Designing a minibinder against a dioxygenase LigA domain

The target is a bacterial extradiol ring-cleavage dioxygenase LigAB LigA subunit domain-containing protein.

Target sequence: MSVYLLNKILYMTDNDADFRKRTRDNAEETVKSFPLSGEEIEALITGDVGALYRMGVHTFFLNHLGRYNLFGVTRENYLERIRNGMDYDPRFDQGEMPVQYVPEEK

Starting binder: DLFSFYYSLYFRQSGSPPEDILAIVESYLAKMKKDAKKVYDKIDNEELADLFKMMIHTIFKDFLGIDDVEIDVKVFRSKNGDVEVKILVELQ

Backbone model:
């Protein structure tokens, strides 16, 4: 249920310019308007990319955080944040890391 | 195990689709299939269909540079627990 909403929220940041503006300008208010758990809200608001990834948010949508500088995530810090606090994950060792998907902001 | 993917690509241009579109989409579908097995029993058919729709749209928009694409996804669950995801993609 809420993993679907997490993915949808980040999808909308790329595909709905008005929503992206609200998310950038009023981040906490915007996120809290969704029926998310406290853990999910905290992960979004703090830009904890690694936590979002472990919760089931796909890298397709996580890349938008760095692309649009949302929740303190930038192109420059995205890779560090997705790995932050991470234990071993075989997908990272097998070249499935989403590093090539961090878009440049323009 | 029992995930089945069906897809169709429809092109309106006079030529073939851009090279490797099918290969790119199929490679991401394999990853989506693997990841969907982690969450598919936590979300309903409409949510799973919409999730696949959003992921396919993102592939075309962000990786292929094709923003104007029509996507229809239908999810079927059988009595024995099989999940079938049918994906139709039409490029403009």
């Amino acid at each position: 249920m809420s993993v679907y909403l997490l993915n949808k929220i980040l999808y909308m940041t790329d595909n709905d310019a008005d929503f992206r503006k609200r998310t950038r300008d009023n981040a906490e208010e915007t996120v809290k308007s969704f029926p998310l758990s406290g853990e999910e809200i905290e992960a979004l608001i703090t830009g904890d990319v690694g936590a979002l990834y472990r919760m089931g948010v796909h890298t397709f949508f996580l890349n938008h955080l760095g692309r649009y500088n949302l929740f303190g995530v930038t192109r420059e810090n995205y890779l560090e944040r997705i790995r932050n606090g991470m234990d071993y994950d075989p997908r990272f060792d097998q070249g499935e890391m989403p590093v090539q998907y961090v878009p440049e902001e323009k | 195990d029992l995930f089945s993917f069906y897809y169709s690509l429809y092109f309106r241009q006079s030529g073939s689709p851009p090279e490797d579109i099918l290969a790119i989409v199929e490679s991401y579908l394999a990853k989506m299939k693997k990841d969907a097995k982690k969450v598919y029993d936590k979300i309903d058919n409409e949510e799973l269909a919409d999730l696949f729709k959003m992921m396919i749209h993102t592939i075309f928009k962000d990786f292929l540079g094709i923003d104007d694409v029509e996507i229809d996804v239908k999810v079927f669950r059988s009595k024995n627990g099989d999940v079938e995801v049918k994906i139709l993609v039409e490029l403009q």

All structures and outcomes here are computed predictions, and real binding may differ.

1. Q: What does D35->W/H57->D do? On binder helix 1, D35 touches target H58 and pairs with R91; on helix 2, H57 hydrogen-bonds to target Y11. A: Computed binding goes up, and this variant becomes the parent, the base for subsequent swaps. W35 lies against target H58 and hydrogen-bonds to the G56 backbone, while D57 keeps the bond to Y11. The ring's added anchor may explain the gain, though neither swap is tested alone.

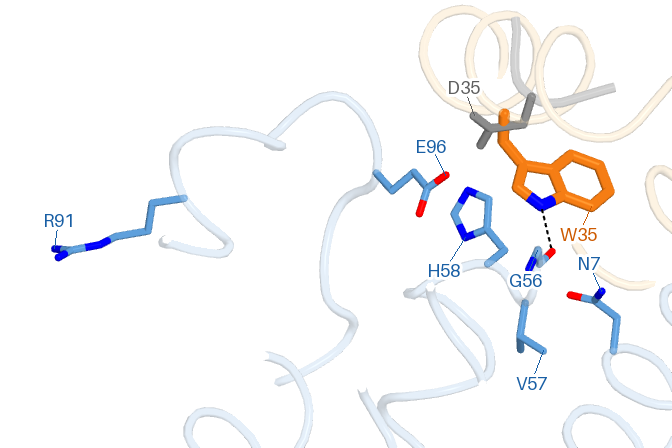
D35->W near target G56 and H58, with the old side chain gray, the new orange and target residues blue. Throughout, dashed lines are the polar contacts of just the one model drawn; the text follows the consensus of the predictions, so the two can differ.

2. Q: How does E47->W/D50->F/F63->L fare on helix 2? Both acids touch target Y4, D50 with a hydrogen bond, and F63 meets target F60, Y101 and V102. A: It underperforms badly in silico. The model finds no reliable placement for the binder, so contacts cannot explain why.

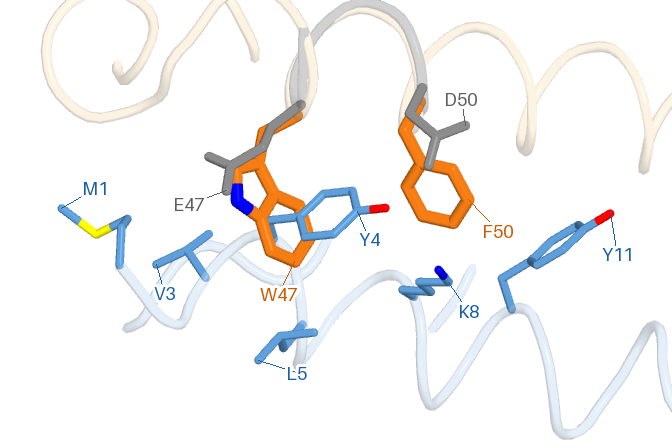
E47->W/D50->F, overlaid on the parent's pose, near target Y4 and K8.

3. Q: What about Y28->F/W35->D on helix 1? Y28 rests on target F60 and M97, and W35 on target G56 and H58. A: The pair is predicted to weaken binding greatly. The binder shifts, F28 moves to target H58, and D35 has no lasting partner. Losing the ring at 35 plausibly loosens the helix, but the missing hydroxyl at 28 may contribute.

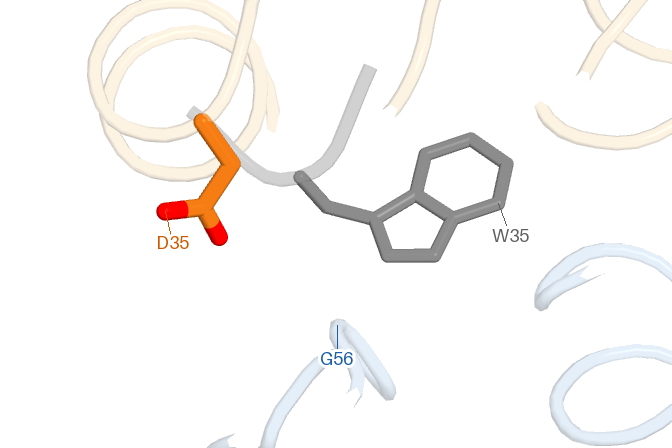
W35->D near target G56, with the parent overlaid on the new pose.

4. Q: What follows from D20->R/W35->Y on helix 1? D20 has no regular target partner, while W35 engages target G56 and H58. A: This variant outperforms the parent in silico and replaces it. Y35 preserves both contacts and adds a hydrogen bond to target N7. Since R20 stays unengaged, tyrosine's combination of ring and hydroxyl is the likelier cause.

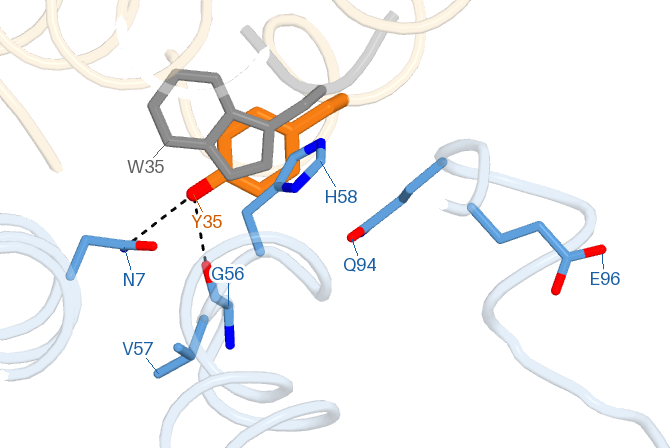
W35->Y beside target N7, G56 and H58.

5. Q: How does helix 2 take M55->F/I59->L? M55 sits against target H58, F60 and F61, and I59 against F60. A: Computed binding goes down. F55 loses target F61, and L59 only grazes F60. Both replacements are hydrophobic, suggesting that shape also matters on this aromatic patch.

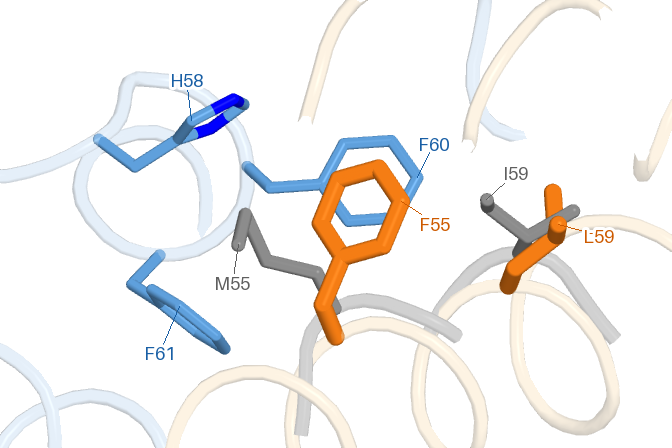
M55->F/I59->L facing target H58, F60 and F61.

6. Q: And L51->I/M54->L, also on helix 2? L51 touches target N7, and M54 lies among target K8, Y11 and F61. A: These swaps are predicted to be very harmful. Both positions keep their partners and I51 adds target Y4, although binder K31 loses target Q94. The contacts do not account for so large a drop.

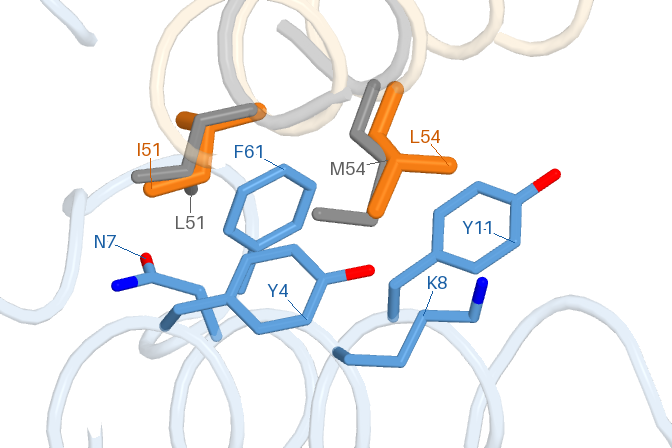
L51->I/M54->L among target Y4, N7, K8, Y11 and F61.

7. Q: What happens with Y35->H/F63->L, one swap per helix? Y35 engages target N7, G56 and H58; F63 covers target F60, M97 and P98. A: Computed binding falls sharply. H35 holds G56 and H58 but loses the N7 bond, and L63 merely brushes target M97 and Q100. The shorter reach at 35, the lost ring at 63, or both could be responsible.

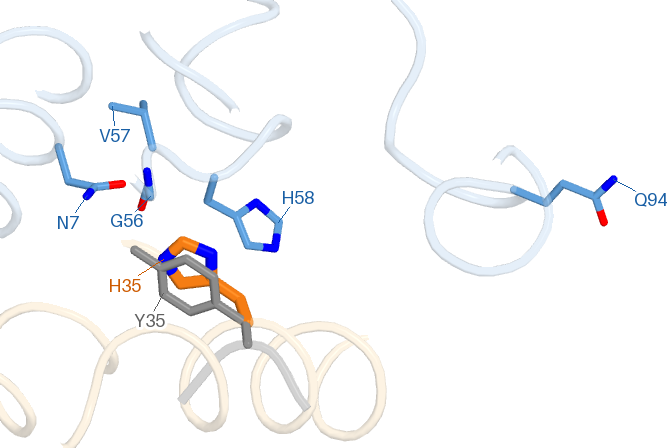
Y35->H beside target N7, G56 and H58.

8. Q: What is the effect of K34->R/L51->F? K34 on helix 1 forms a salt bridge with target D93, and L51 on helix 2 meets target N7. A: The variant underperforms by a wide margin in silico. R34 loses the bridge, F51 reaches target N7, H58 and F61, and binder F63 leaves target M97. The larger ring's extra contacts apparently do not offset the losses.

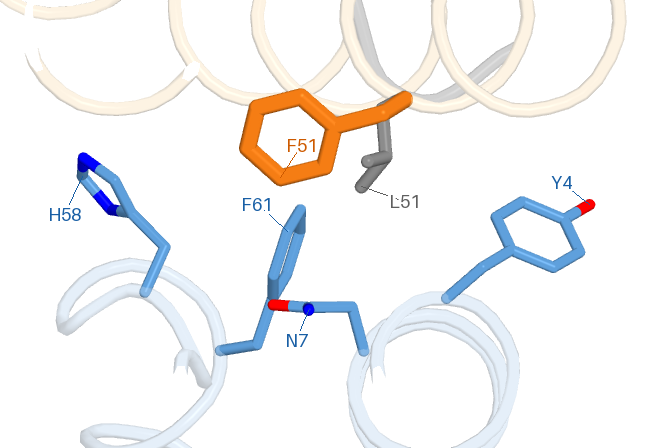
L51->F near target N7, H58 and F61.

9. Q: Where does K31->R/L64->M lead? K31 on helix 1 leans on target Q94 and G95, while L64 on helix 2 has no consistent target contact. A: It is predicted to weaken binding. Neither new residue engages the target, the binder moves, and its F63 loses target M97 and P98. A looser hold on this stretch of the target may be the cost.

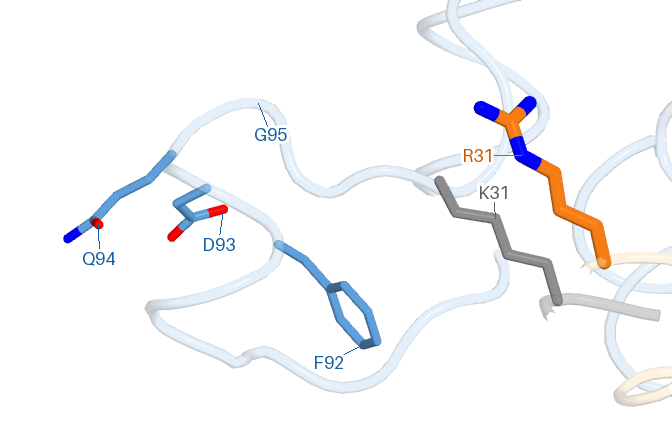
K31->R near target Q94 and G95.

10. Q: How does K38->R/D57->H/F63->Y compare? K38 on helix 1 hydrogen-bonds to the target's Y53 backbone; on helix 2, D57 meets target Y11, and F63 target F60, M97 and P98. A: The set is predicted to be harmless but no real help, so the parent stays. R38 and H57 preserve their contacts, Y63 loses M97, and binder K61 gains a bond to the target's D14 backbone. Small gains and losses may cancel.

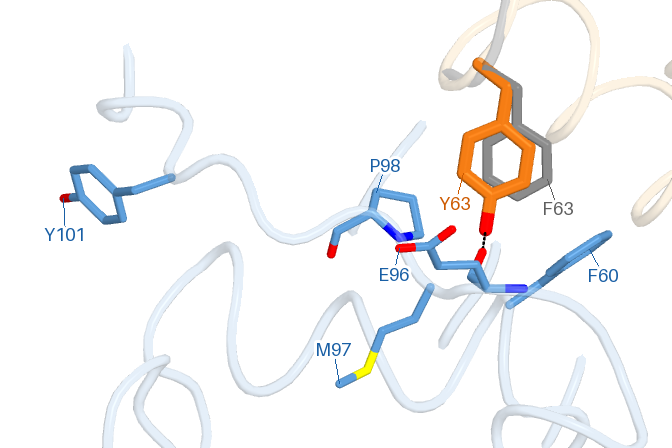
F63->Y near target F60, M97 and P98.

11. Q: What comes of R20->F/K34->R on helix 1? R20 lacks a stable target partner, and K34 pairs with target D93. A: Computed binding drops steeply. R34 switches to target E96, while the salt bridge from binder D50 to target K8 disappears, as does some packing on target Q94 and Y11. Redirecting the charge may unsettle the interface, though F20 could also be at fault.

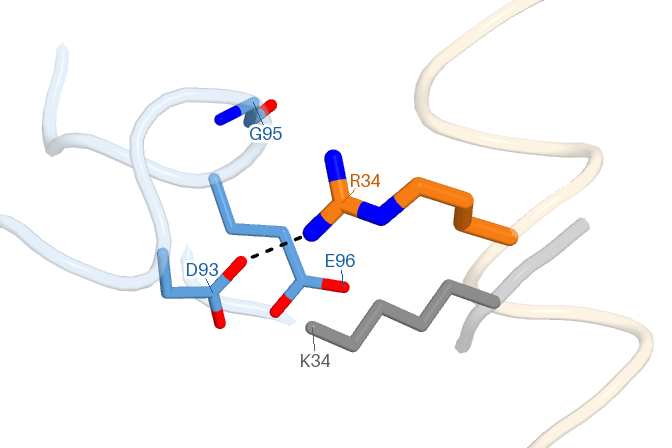
K34->R near target D93 and E96.

12. Q: What does M32->F/D57->H/I59->L bring? M32 on helix 1 makes no lasting target contact; on helix 2, D57 meets target Y11 and I59 target F60. A: It is predicted to strengthen binding and becomes the parent. F32 now rests on target F60 as binder M55 and L59 draw back from it. H57 keeps target Y11, and binder K61 bonds to the target's D14 backbone. The new ring pairing is the likeliest benefit, since the other two swaps appeared earlier in combinations that brought no gain.

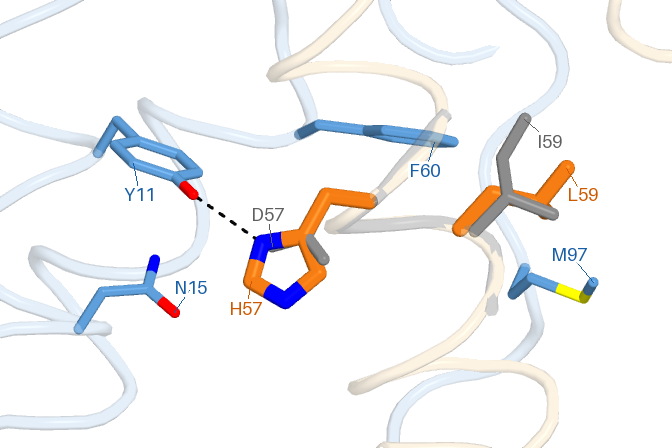
D57->H/I59->L near target Y11 and F60.

13. Q: How does K34->R/L51->F behave on this parent? Here K34 only skims target D93, and L51 still touches target N7. A: Computed binding is essentially unchanged, and the parent is kept. R34 is unengaged and F51 just brushes target Y4, but the binder shifts, bringing its V39 and Y40 onto target V3. That may compensate, and the contrast with variant 8 suggests that a swap's effect depends on the surrounding sequence.

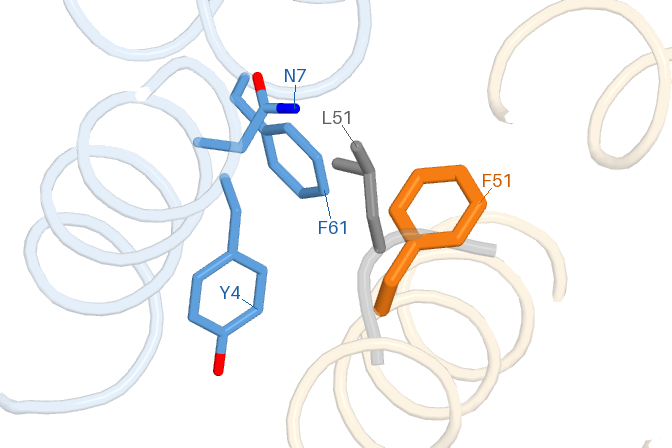
L51->F near target Y4, N7 and F61.

14. Q: What about Y35->A/F63->I? Y35 on helix 1 holds target N7, G56 and H58, and F63 on helix 2 touches target F60 and M97. A: In silico, the variant underperforms. The binder shifts and A35 retains only a faint contact with H58. Because I63 keeps both partners, the lost tyrosine is the more probable cause.

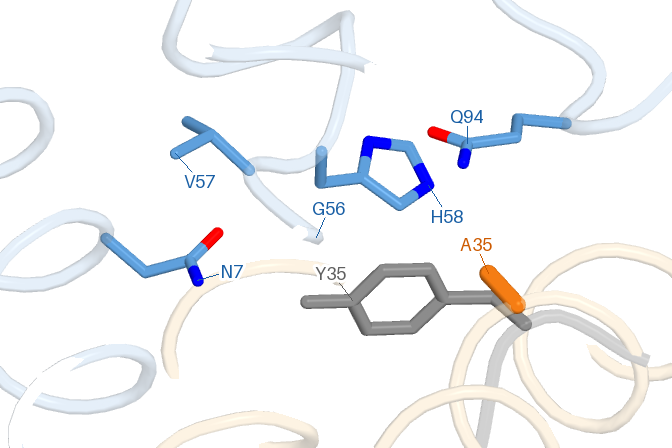
Y35->A beside target N7, G56 and H58.

15. Q: How does Y35->D/E47->L turn out? Y35 again starts on target N7, G56 and H58, while E47 on helix 2 lies against target Y4. A: The prediction is for much weaker binding. In a shifted pose, D35 hardly reaches target R91, while L47 touches target M1 and Y4. As in variant 3, a short acid seems a poor substitute for a ring at 35, though it again comes with another swap.

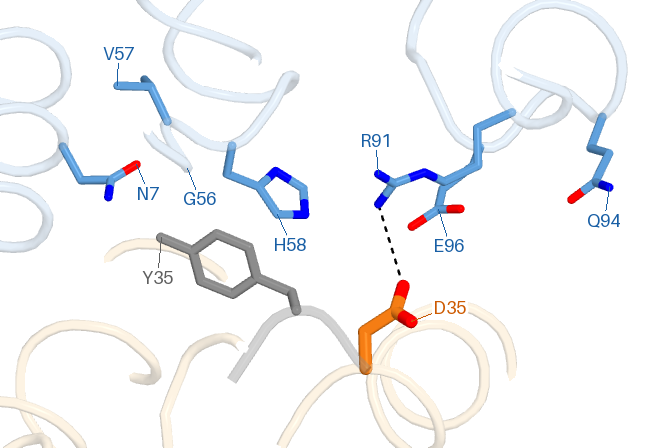
Y35->D near target N7, G56, H58 and R91.

16. Q: What results from I24->W/M55->S/D62->Q? I24 on helix 1 has no steady partner on the target. On helix 2, M55 touches target H58 and F61, and D62 pairs with target R67 close to the like-charged D14. A: Computed binding goes far down. W24 grazes target M97, S55 scarcely meets target F60 and F61, and Q62 trades the salt bridge for a hydrogen bond to D14. Binder F32 also slips from target F60 to H58. Lost hydrophobic packing and charge pairing probably outweigh any relief from repulsion.

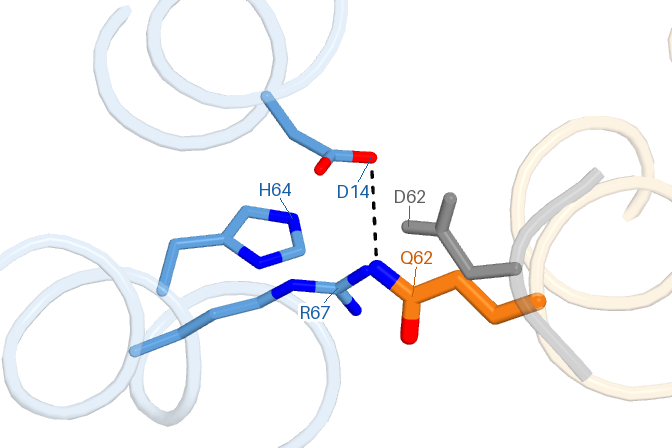
D62->Q near target D14, H64 and R67.

The best design is variant 12, which far outperforms the starting binder in silico. It carries D20->R/M32->F/D35->Y/I59->L, with position 57 back at its original histidine.

Final binder: DLFSFYYSLYFRQSGSPPERILAIVESYLAKFKKYAKKVYDKIDNEELADLFKMMIHTLFKDFLGIDDVEIDVKVFRSKNGDVEVKILVELQ

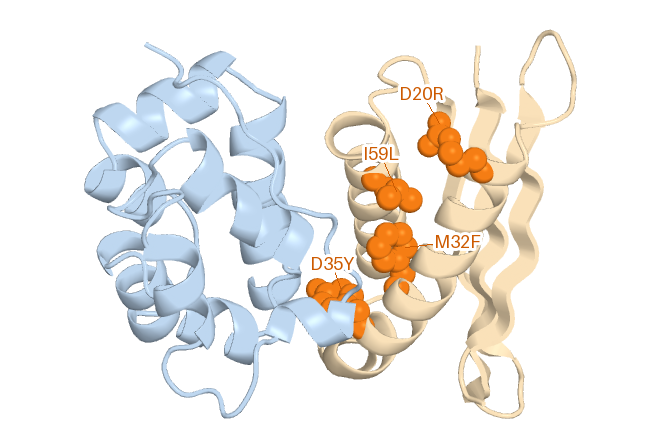
The final complex, with the target pale blue, the binder pale orange and side chains that differ from the start as orange spheres.

The predictions favor a binder whose two helices cover the target's aromatic patch of H58, F60 and F61. On helix 1, they favor tyrosine at 35, which lies on target H58 and hydrogen-bonds to N7 and G56, along with rings at 28 and 32 against target F60. On helix 2, the best design keeps leucine at 51, flexible methionines at 54 and 55, and an aromatic residue at 63. Polar contacts border this core: binder D50 with target Y4 and K8, H57 with target Y11, K61 with target D14 and N15, and D62 with target R67.

The predictions argue against small or acidic residues at 35, bulky aromatics at 47 and 50 together, and replacing either of those methionines. Even mild swaps, such as lysine to arginine at 31 or 34, deserve caution. Because every variant combines swaps, each single-position preference remains an inference.